# Nanobody edits at the interface with a DUF4286 protein

The target is a DUF4286 domain-containing protein from a Flavobacteriaceae bacterium.

Target sequence: MIIYNITAVVEPSQLNSWQAFTSSFLKGLMKTNFFTAVKYCKIYTPSNEAPSFSIQCTTSSQERLLSFLEEHAQDFDQMVAEAFGDQVLLFKTTLEEIEHLSSS

Starting nanobody (the binder), numbered sequentially along the chain: QVQLVESGGGLVQAGGSLRLSCAASGFTGDPHRMAWYRQAPGKEREWVAAIYILYDIIKYADSVKGRFTISRDNAKNTVYLQMNSLKPEDTAVYYCYVRRRDGYWGQGTQVTVSA

Backbone model:
């Protein structure tokens, strides 16, 4: 299981606009049919640091993630640049789930 | 063969309105992004507006926010730019851009706004 993680660092003045943007953006990620799940999380940071968020997109394999990036990555980068310029900084990390333990 | 045909350009007085259309044909599959760009004489081509199809997200350049509206007709692969409250600085050749993986440009339509 592969998790494509996008960390967004958001200028406080853009926070309302960013939250409105993500509402539509997350739905669009699911509509691509490349991801089985999308999680949107707040990253707790010290009060003197800019708000930060994580968008975690789950897919079955690195091959499927690469196909998503080839077809859709330009849209993602362009949307954020057009909407926010340098007031939202994005950092992207690919994670492989090695083990998942849960209580049932 | 992909073809993009712009129409609706012309001469208009400041404060007036124009509606640009761009009909896309020969495109395999649905586009991901449909956009308008413009280029004034002696300047670089600049982005004006975009629609991101799967996301239902619309964005505008700051210089046109509140005056221009981008829209599309899903059934006809046509994108529109409604331009209101036009200013002389909006004078440019306007280009349609449509992309799925590869992007394609129209040939442009002239918009001239007289003072």
């Amino acid at each position: 299981m592969i998790i494509y993680n996008i960390t967004a660092v958001v200028e406080p003045s853009q926070l309302n606009s960013w939250q409105a943007f993500t509402s539509s953006f997350l739905k669009g990620l699911m509509k691509t049919n490349f991801f089985t799940a999308v999680k949107y999380c707040k990253i707790y940071t010290p009060s003197n640091e800019a708000p930060s968020f994580s968008i975690q997109c789950t897919t079955s394999s690195q091959e499927r993630l690469l196909s998503f990036l080839e077809e859709h990555a330009q849209d993602f980068d362009q949307m954020v640049a057009e909407a926010f310029g340098d007031q939202v900084l994005l950092f992207k990390t690919t994670l492989e789930e090695i083990e998942h333990l849960s209580s049932s | 063969q992909v073809q993009l045909v712009e129409s609706g350009g012309g001469l208009v007085q400041a404060g007036g309105s124009l509606r640009l259309s761009c009909a896309a044909s020969g495109f395999t599959g649905d586009p991901h992004r449909m956009a308008w760009y413009r280029q004034a004489p002696g300047k670089e081509r600049e982005w004006v507006a975009a629609i991101y199809i799967l996301y239902d997200i619309i964005k505008y350049a700051d210089s046109v926010k509140g005056r221009f509206t981008i829209s599309r007709d899903n059934a006809k692969n046509t994108v529109y730019l409604q331009m209101n409250s036009l200013k002389p600085e909006d004078t440019a050749v306007y280009y349609c851009y449509v992309r799925r993986r590869d992007g394609y440009w129209g040939q442009g339509t002239q918009v001239t706004v007289s003072a």

All structures and effects below are computed predictions rather than measurements, and real binding may differ.

## CDR2 and CDR1 against the target helices

The first mutant carries Y55R in CDR2, where binder Tyr55 rests against target Phe25, Gly28, Leu29 and Met79. It shows much poorer predicted binding than the starting design, which remains the baseline. No reliable bound arrangement emerges, probably because this largely nonpolar patch cannot accommodate a long, charged side chain.

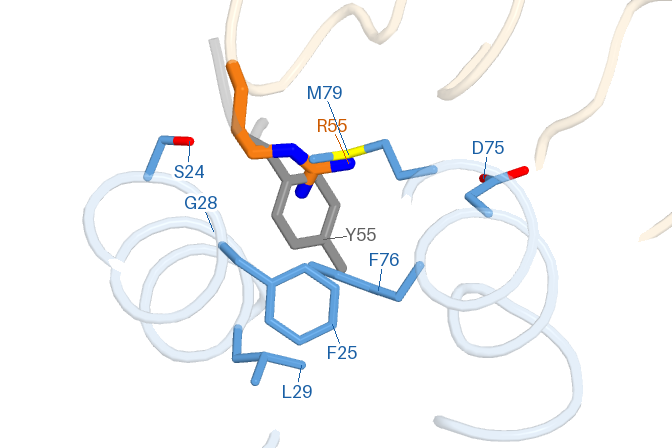
Y55R, with the old side chain in gray, the new one in orange, and target residues including Phe25, Gly28, Leu29 and Met79 in blue. Dashes in these pictures mark polar contacts in a single prediction; the description keeps to bonds found in a majority of the models.

L54D replaces the neighboring binder Leu54, which touches target Thr32. The predicted effect is that binding gets neither stronger nor weaker, and the baseline stands. The aspartate lies near the like charge of target Asp75, and binder His32 loses its packing against target Glu71 and His72. Binder Tyr55 trades target Phe25 for Thr32 and a hydrogen bond to His72, which may offset those costs.

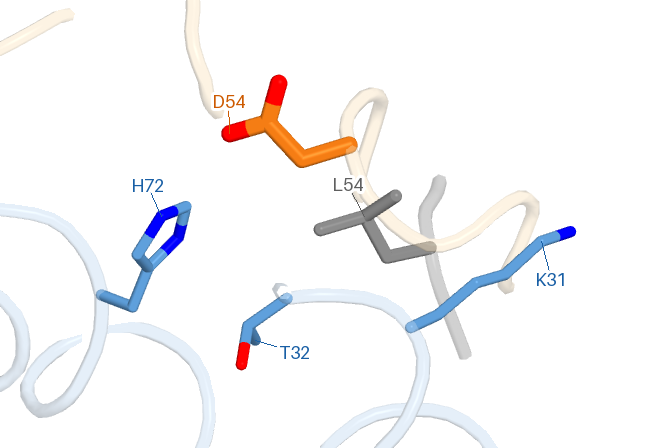
L54D with target Lys31, Thr32 and His72.

In CDR1, R33G removes an arginine that hydrogen-bonds to target Gln78 and forms a salt bridge with target Glu82. The prediction is that this greatly reduces binding, so the arginine stays. The mutant cannot be placed on the target with confidence. Loss of the charge pair is a plausible cause, although glycine may also loosen the loop.

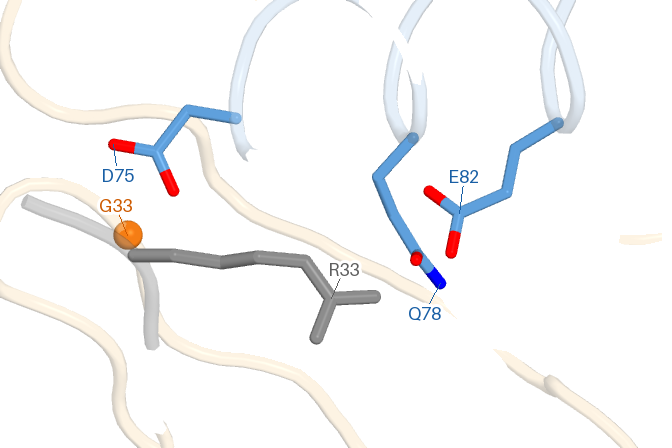
R33G with target Asp75, Gln78 and Glu82.

Y55A trims binder Tyr55, which covers target Phe25, Gly28, Leu29 and Met79, to a methyl group. Given this edit, the model expects improved binding, and the mutant becomes the baseline. The alanine touches only target Met79. Binder Leu54 now reaches target Lys31 and binder Lys59 reaches target Phe21, while binder Arg33 loses its hydrogen bond to target Gln78 and binder Ile57 leaves Met79. A small residue may let the loop settle more comfortably against the helices.

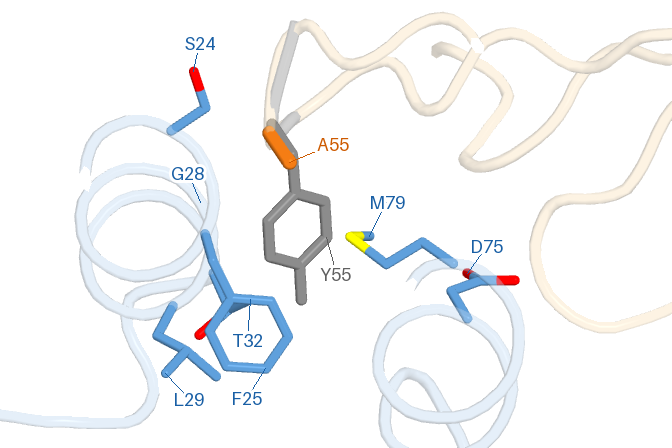
Y55A with target Phe25, Gly28, Leu29 and Met79.

## Side-chain shape along CDR2

Y52N replaces binder Tyr52, whose ring lies against target Asp75, Met79 and Glu82 and which hydrogen-bonds to that glutamate. The mutant shows far poorer predicted binding and is set aside. No dependable complex is obtained. Asparagine can form hydrogen bonds, but it probably lacks the reach and broad surface needed to span these residues.

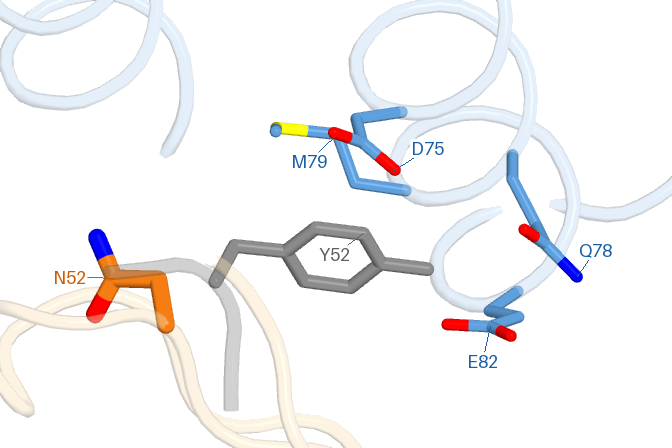
Y52N, overlaid on the baseline pose, with target Asp75, Gln78, Met79 and Glu82.

A55Q lengthens binder Ala55, whose contact is target Met79. The expected effect is that binding gets much weaker, so alanine is retained. The glutamine extends to target Gly28 and Phe76 as well, but binder Ile57 parts from target Phe21 and binder Lys59 from target Ala83. A polar amide wedged into this mostly nonpolar site may displace the rest of the loop.

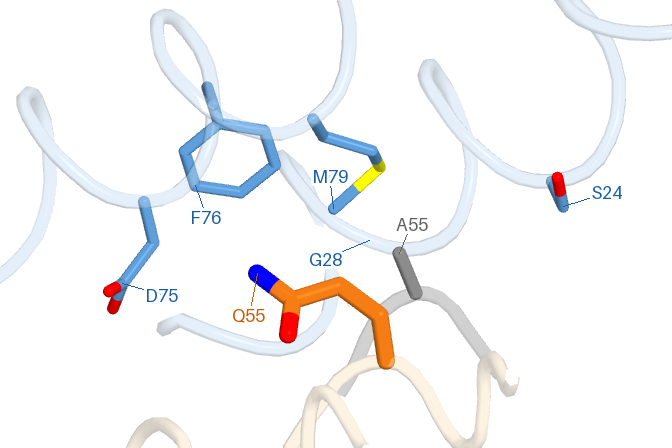
A55Q with target Gly28, Phe76 and Met79.

Y52W enlarges the ring of binder Tyr52, which spans target Asp75, Met79 and Glu82. The prediction is that this does little to binding, and the baseline keeps tyrosine. Tryptophan lies against target Asp75, Gln78 and Met79 and still hydrogen-bonds to Glu82, although binder framework residue Trp47 loses contact with that glutamate. The indole seems to supply the same essentials, a broad aromatic face and a donor.

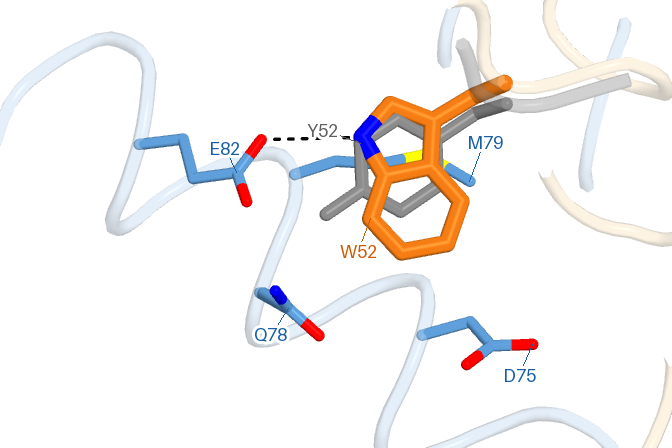
Y52W with target Asp75, Gln78, Met79 and Glu82.

L54I exchanges binder Leu54, now against target Lys31 and Thr32, for its isomer. With this edit, the model expects diminished binding, and leucine stays. Isoleucine touches the same residues, yet binder Ile57 loses target Phe21, binder Lys59 loses target Ala83, and binder His32 loses its hydrogen bond to target Glu71. Branching nearer the backbone may alter how the loop sits.

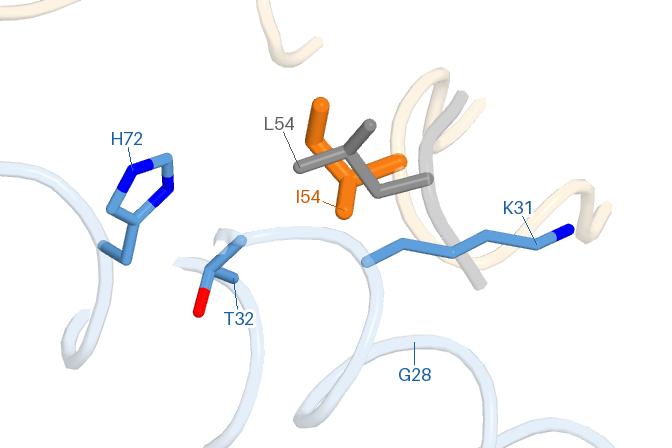
L54I with target Gly28, Lys31, Thr32 and His72.

A50Y places a tyrosine at binder Ala50, which only grazes target Glu82. The mutant shows essentially unchanged predicted binding and is not adopted. The new side chain contacts and hydrogen-bonds to that glutamate, but binder Trp47 and Tyr52 no longer pack against it. The edit appears to exchange existing contacts for others of similar worth.

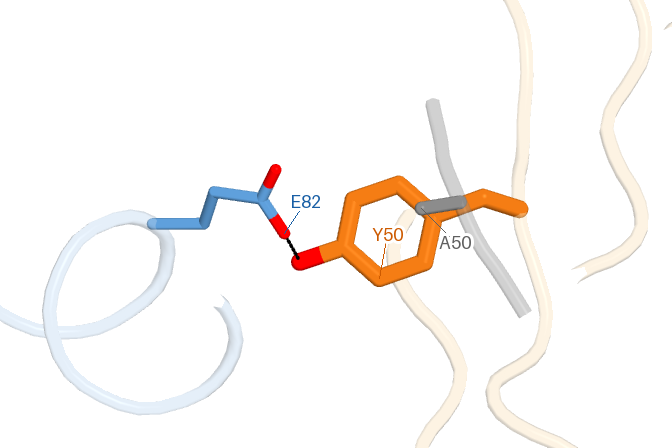
A50Y with target Glu82.

## CDR3 beside target Glu71

R101G removes the side chain of binder Arg101, which rests against target Glu71 and forms a salt bridge with it. The predicted effect is that binding gets stronger, and the edit joins Y55A in the baseline. Glycine scarcely reaches that glutamate, and binder His32 also loses its hydrogen bond to it, so the contacts do not explain the gain. Glycine may permit a more favorable backbone shape that outweighs the ion pair.

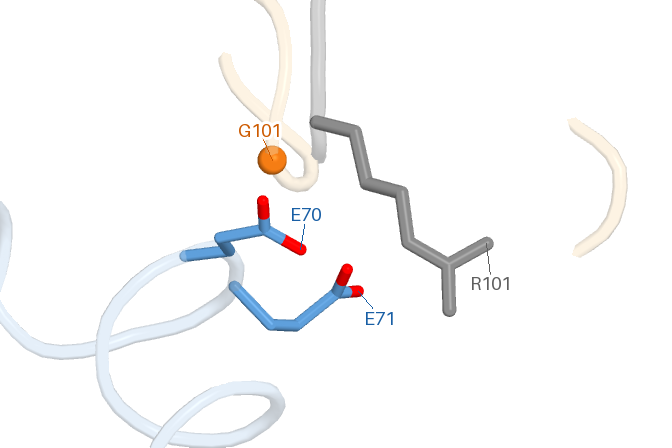
R101G with target Glu70 and Glu71.

G101E adds an acidic side chain at binder Gly101, which lies at the edge of contact with target Glu71. The prediction is that this sharply reduces binding, so glycine remains. The new glutamate presses against target Glu71, and binder Arg99 loses a hydrogen bond to target Gln78. Repulsion between the carboxylates is the likely cause, despite a restored hydrogen bond from binder His32 to target Glu71.

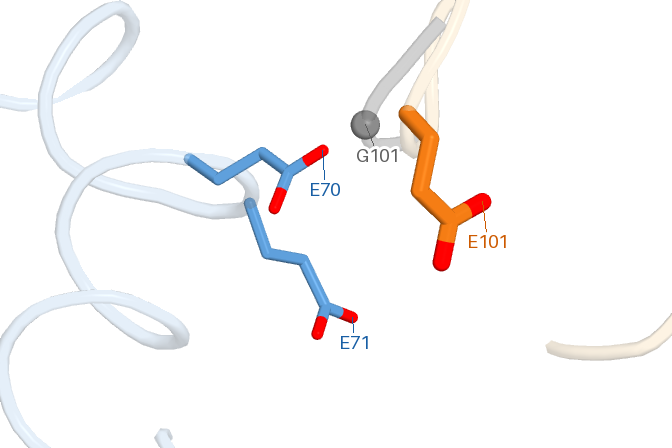
G101E with target Glu70 and Glu71.

## The loops along target Glu71 to Glu82

Y52H puts a smaller ring in place of binder Tyr52, which contacts target Asp75, Met79 and Glu82. Given this edit, the model expects diminished binding, and the baseline is kept. Histidine retains only target Met79 and makes no hydrogen bond to Glu82, while binder Arg99 switches its hydrogen bond from target Gln78 to Gln74. The imidazole is probably too short to cover the same stretch of helix.

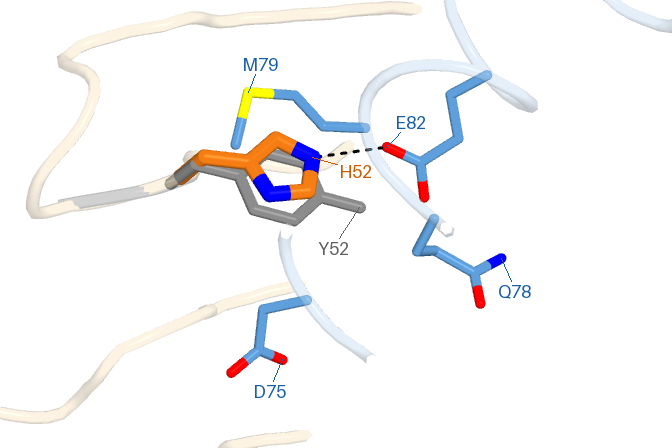
Y52H with target Asp75, Gln78, Met79 and Glu82.

In CDR1, H32N replaces binder His32, which leans against target Glu71 and His72. The mutant shows poorer predicted binding and is not carried forward. Asparagine gives up that packing for hydrogen bonds to target Asp75 and the backbone of target Glu71. Such bonds must compete with water and may be worth less here than the surface of the ring.

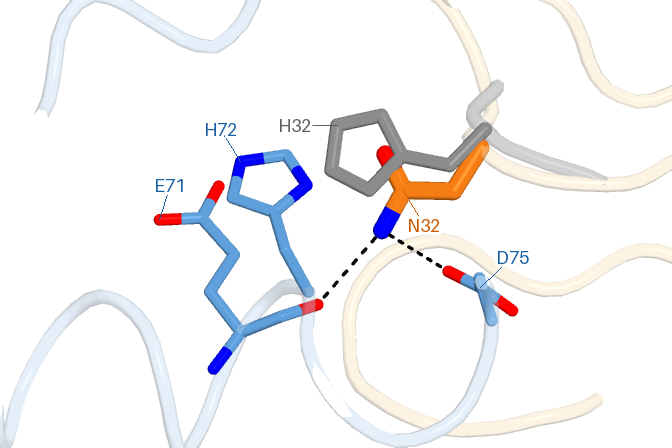
H32N with target Glu71, His72 and Asp75.

A55T introduces a small branched residue at binder Ala55, next to target Met79. The expected effect is that binding gets weaker, and alanine stays. Threonine keeps that contact and adds target Ser24, and binder Lys59 meets target Glu82, but binder Leu54 separates from target Lys31. Even modest extra bulk seems enough to shift the neighboring residue.

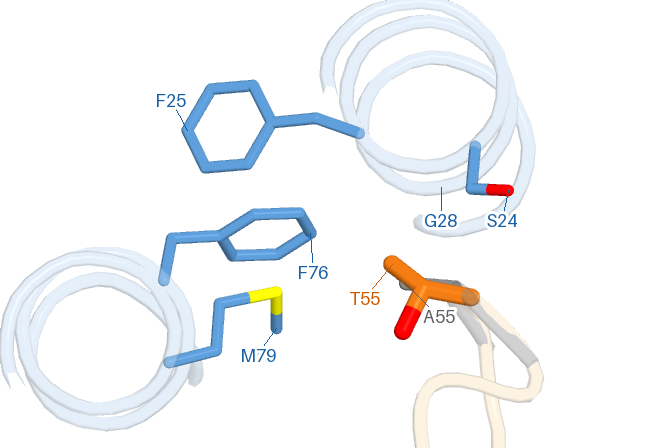
A55T with target Ser24, Phe25, Gly28 and Met79.

In CDR3, R100Y replaces binder Arg100, which in this baseline makes only glancing contact with target Glu71. The prediction is that this greatly reduces binding, so the arginine is retained. Tyrosine finds no lasting partner, and the contacts gained by binder His32 and Arg99 do not explain the drop. Arginine may attract this acidic region from a distance or support the shape of the loop.

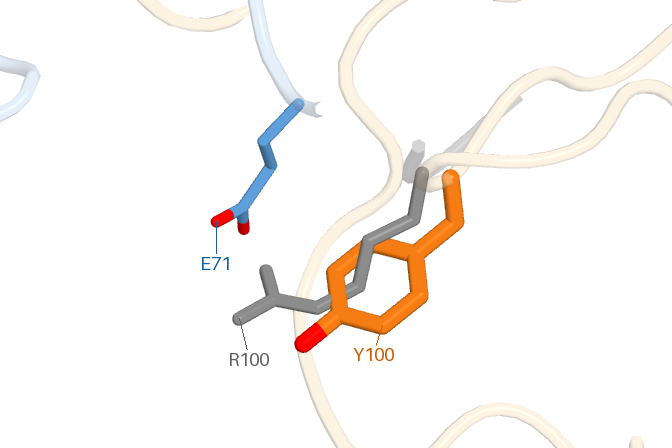
R100Y with target Glu71.

## CDR2 around target Met79 and Glu82

Y52I substitutes an aliphatic residue for binder Tyr52, which covers target Asp75 and Met79 and hydrogen-bonds to target Glu82. For this mutant, the model expects greatly diminished binding, and the baseline is unchanged. Its position on the target is poorly defined. Hydrophobicity alone appears insufficient, as isoleucine offers neither a flat face nor a side-chain donor.

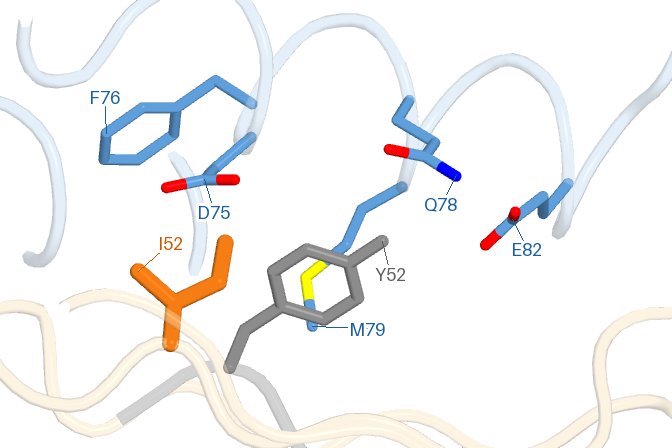
Y52I with target Asp75, Gln78, Met79 and Glu82.

A55F puts a phenyl ring on binder Ala55, which touches target Met79. The mutant shows much poorer predicted binding and is dropped. No convincing complex is found, plausibly because the ring crowds the site. The starting design does accommodate tyrosine here, so size is not the whole explanation, and the missing hydroxyl or the altered CDR3 may also matter.

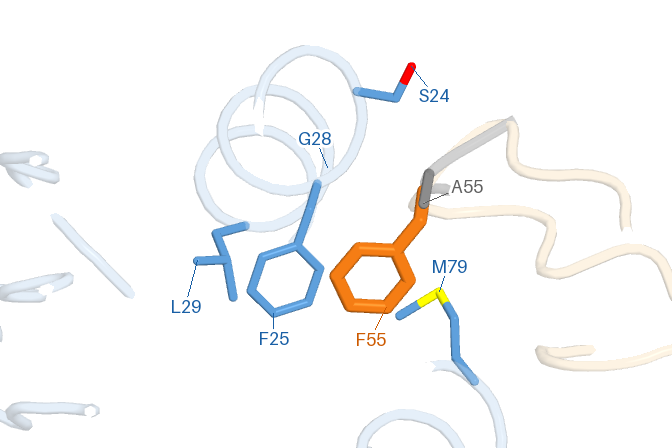
A55F with target Phe25, Gly28, Leu29 and Met79.

Y52V shortens binder Tyr52, the partner of target Asp75, Met79 and Glu82, to a valine. The computed effect is that binding gets far weaker, and tyrosine is kept. The mutant has no well-determined bound orientation. Like isoleucine, valine probably cannot replace either the packing of the ring or the hydrogen bond to target Glu82.

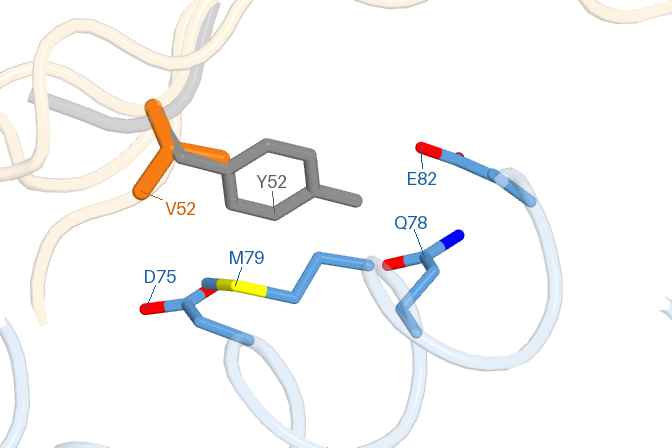
Y52V, overlaid on the baseline pose, with target Asp75, Gln78, Met79 and Glu82.

K59T replaces binder Lys59, which lies against target Ala83. The prediction is that this enhances binding, and the mutant becomes the baseline. Threonine contacts target Glu82 and hydrogen-bonds to it, while binder Arg33 loses its packing against target Gln78. A short side chain may present a donor to the glutamate at less cost in mobility than the long, flexible lysine could.

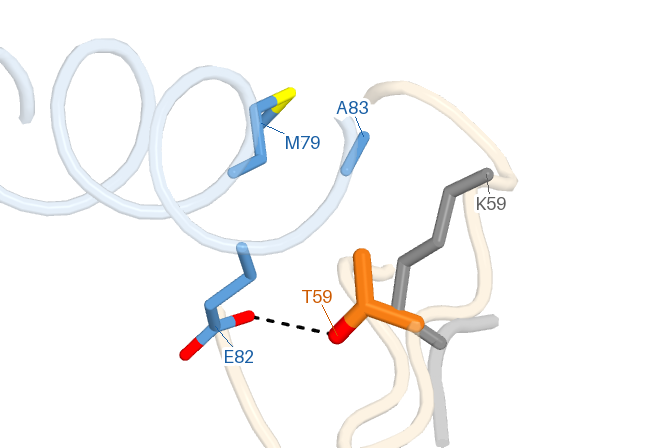
K59T with target Met79, Glu82 and Ala83.

## The interface as a whole

The best design overall is Y55A/K59T/R101G. Its predicted binding is far better than that of the starting nanobody, and its interface is modelled with confidence.

Final sequence: QVQLVESGGGLVQAGGSLRLSCAASGFTGDPHRMAWYRQAPGKEREWVAAIYILADIITYADSVKGRFTISRDNAKNTVYLQMNSLKPEDTAVYYCYVRRGDGYWGQGTQVTVSA

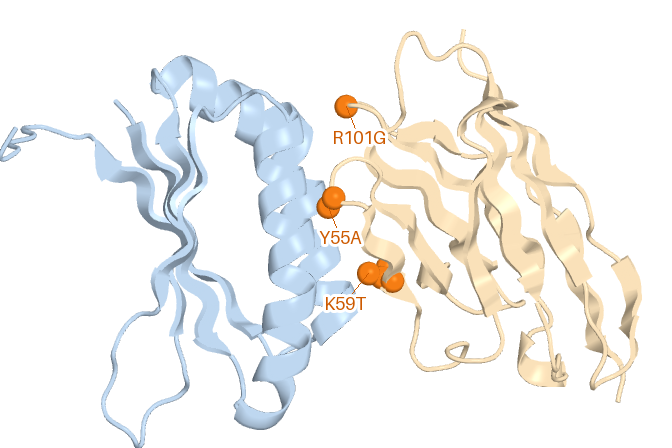
The final complex, with the target in pale blue, the binder in pale orange and the Y55A/K59T/R101G positions as orange spheres.

The predictions favor a binder that surrounds target Glu82 with partners and covers the nearby Met79. Binder Arg33 supplies a salt bridge to the glutamate, Thr59 a hydrogen bond and Trp47 packing. Binder position 52 calls for a large aromatic residue with a donor: tyrosine and tryptophan fare about equally, histidine worse, and asparagine, isoleucine and valine far worse.

Toward the target helix bearing Phe21 to Thr32, the preferred binder residues are alanine at 55 and leucine at 54, although aspartate at 54 is tolerated in the starting design. Binder Ile57, never varied, covers target Phe21, Ser24 and Phe25.

Near target Glu71 and Asp75, the predictions favor histidine at binder position 32, arginine at 100 and glycine at 101. Binder Arg99, also never varied, pairs with target Asp75 and hydrogen-bonds to target Gln78.

The predictions disfavor bulk or charge at binder position 55, isoleucine at 54, an acid at 101, and the tested replacements of Arg33 and Arg100. Added contacts alone are a poor guide against this target, since every retained edit makes a side chain smaller.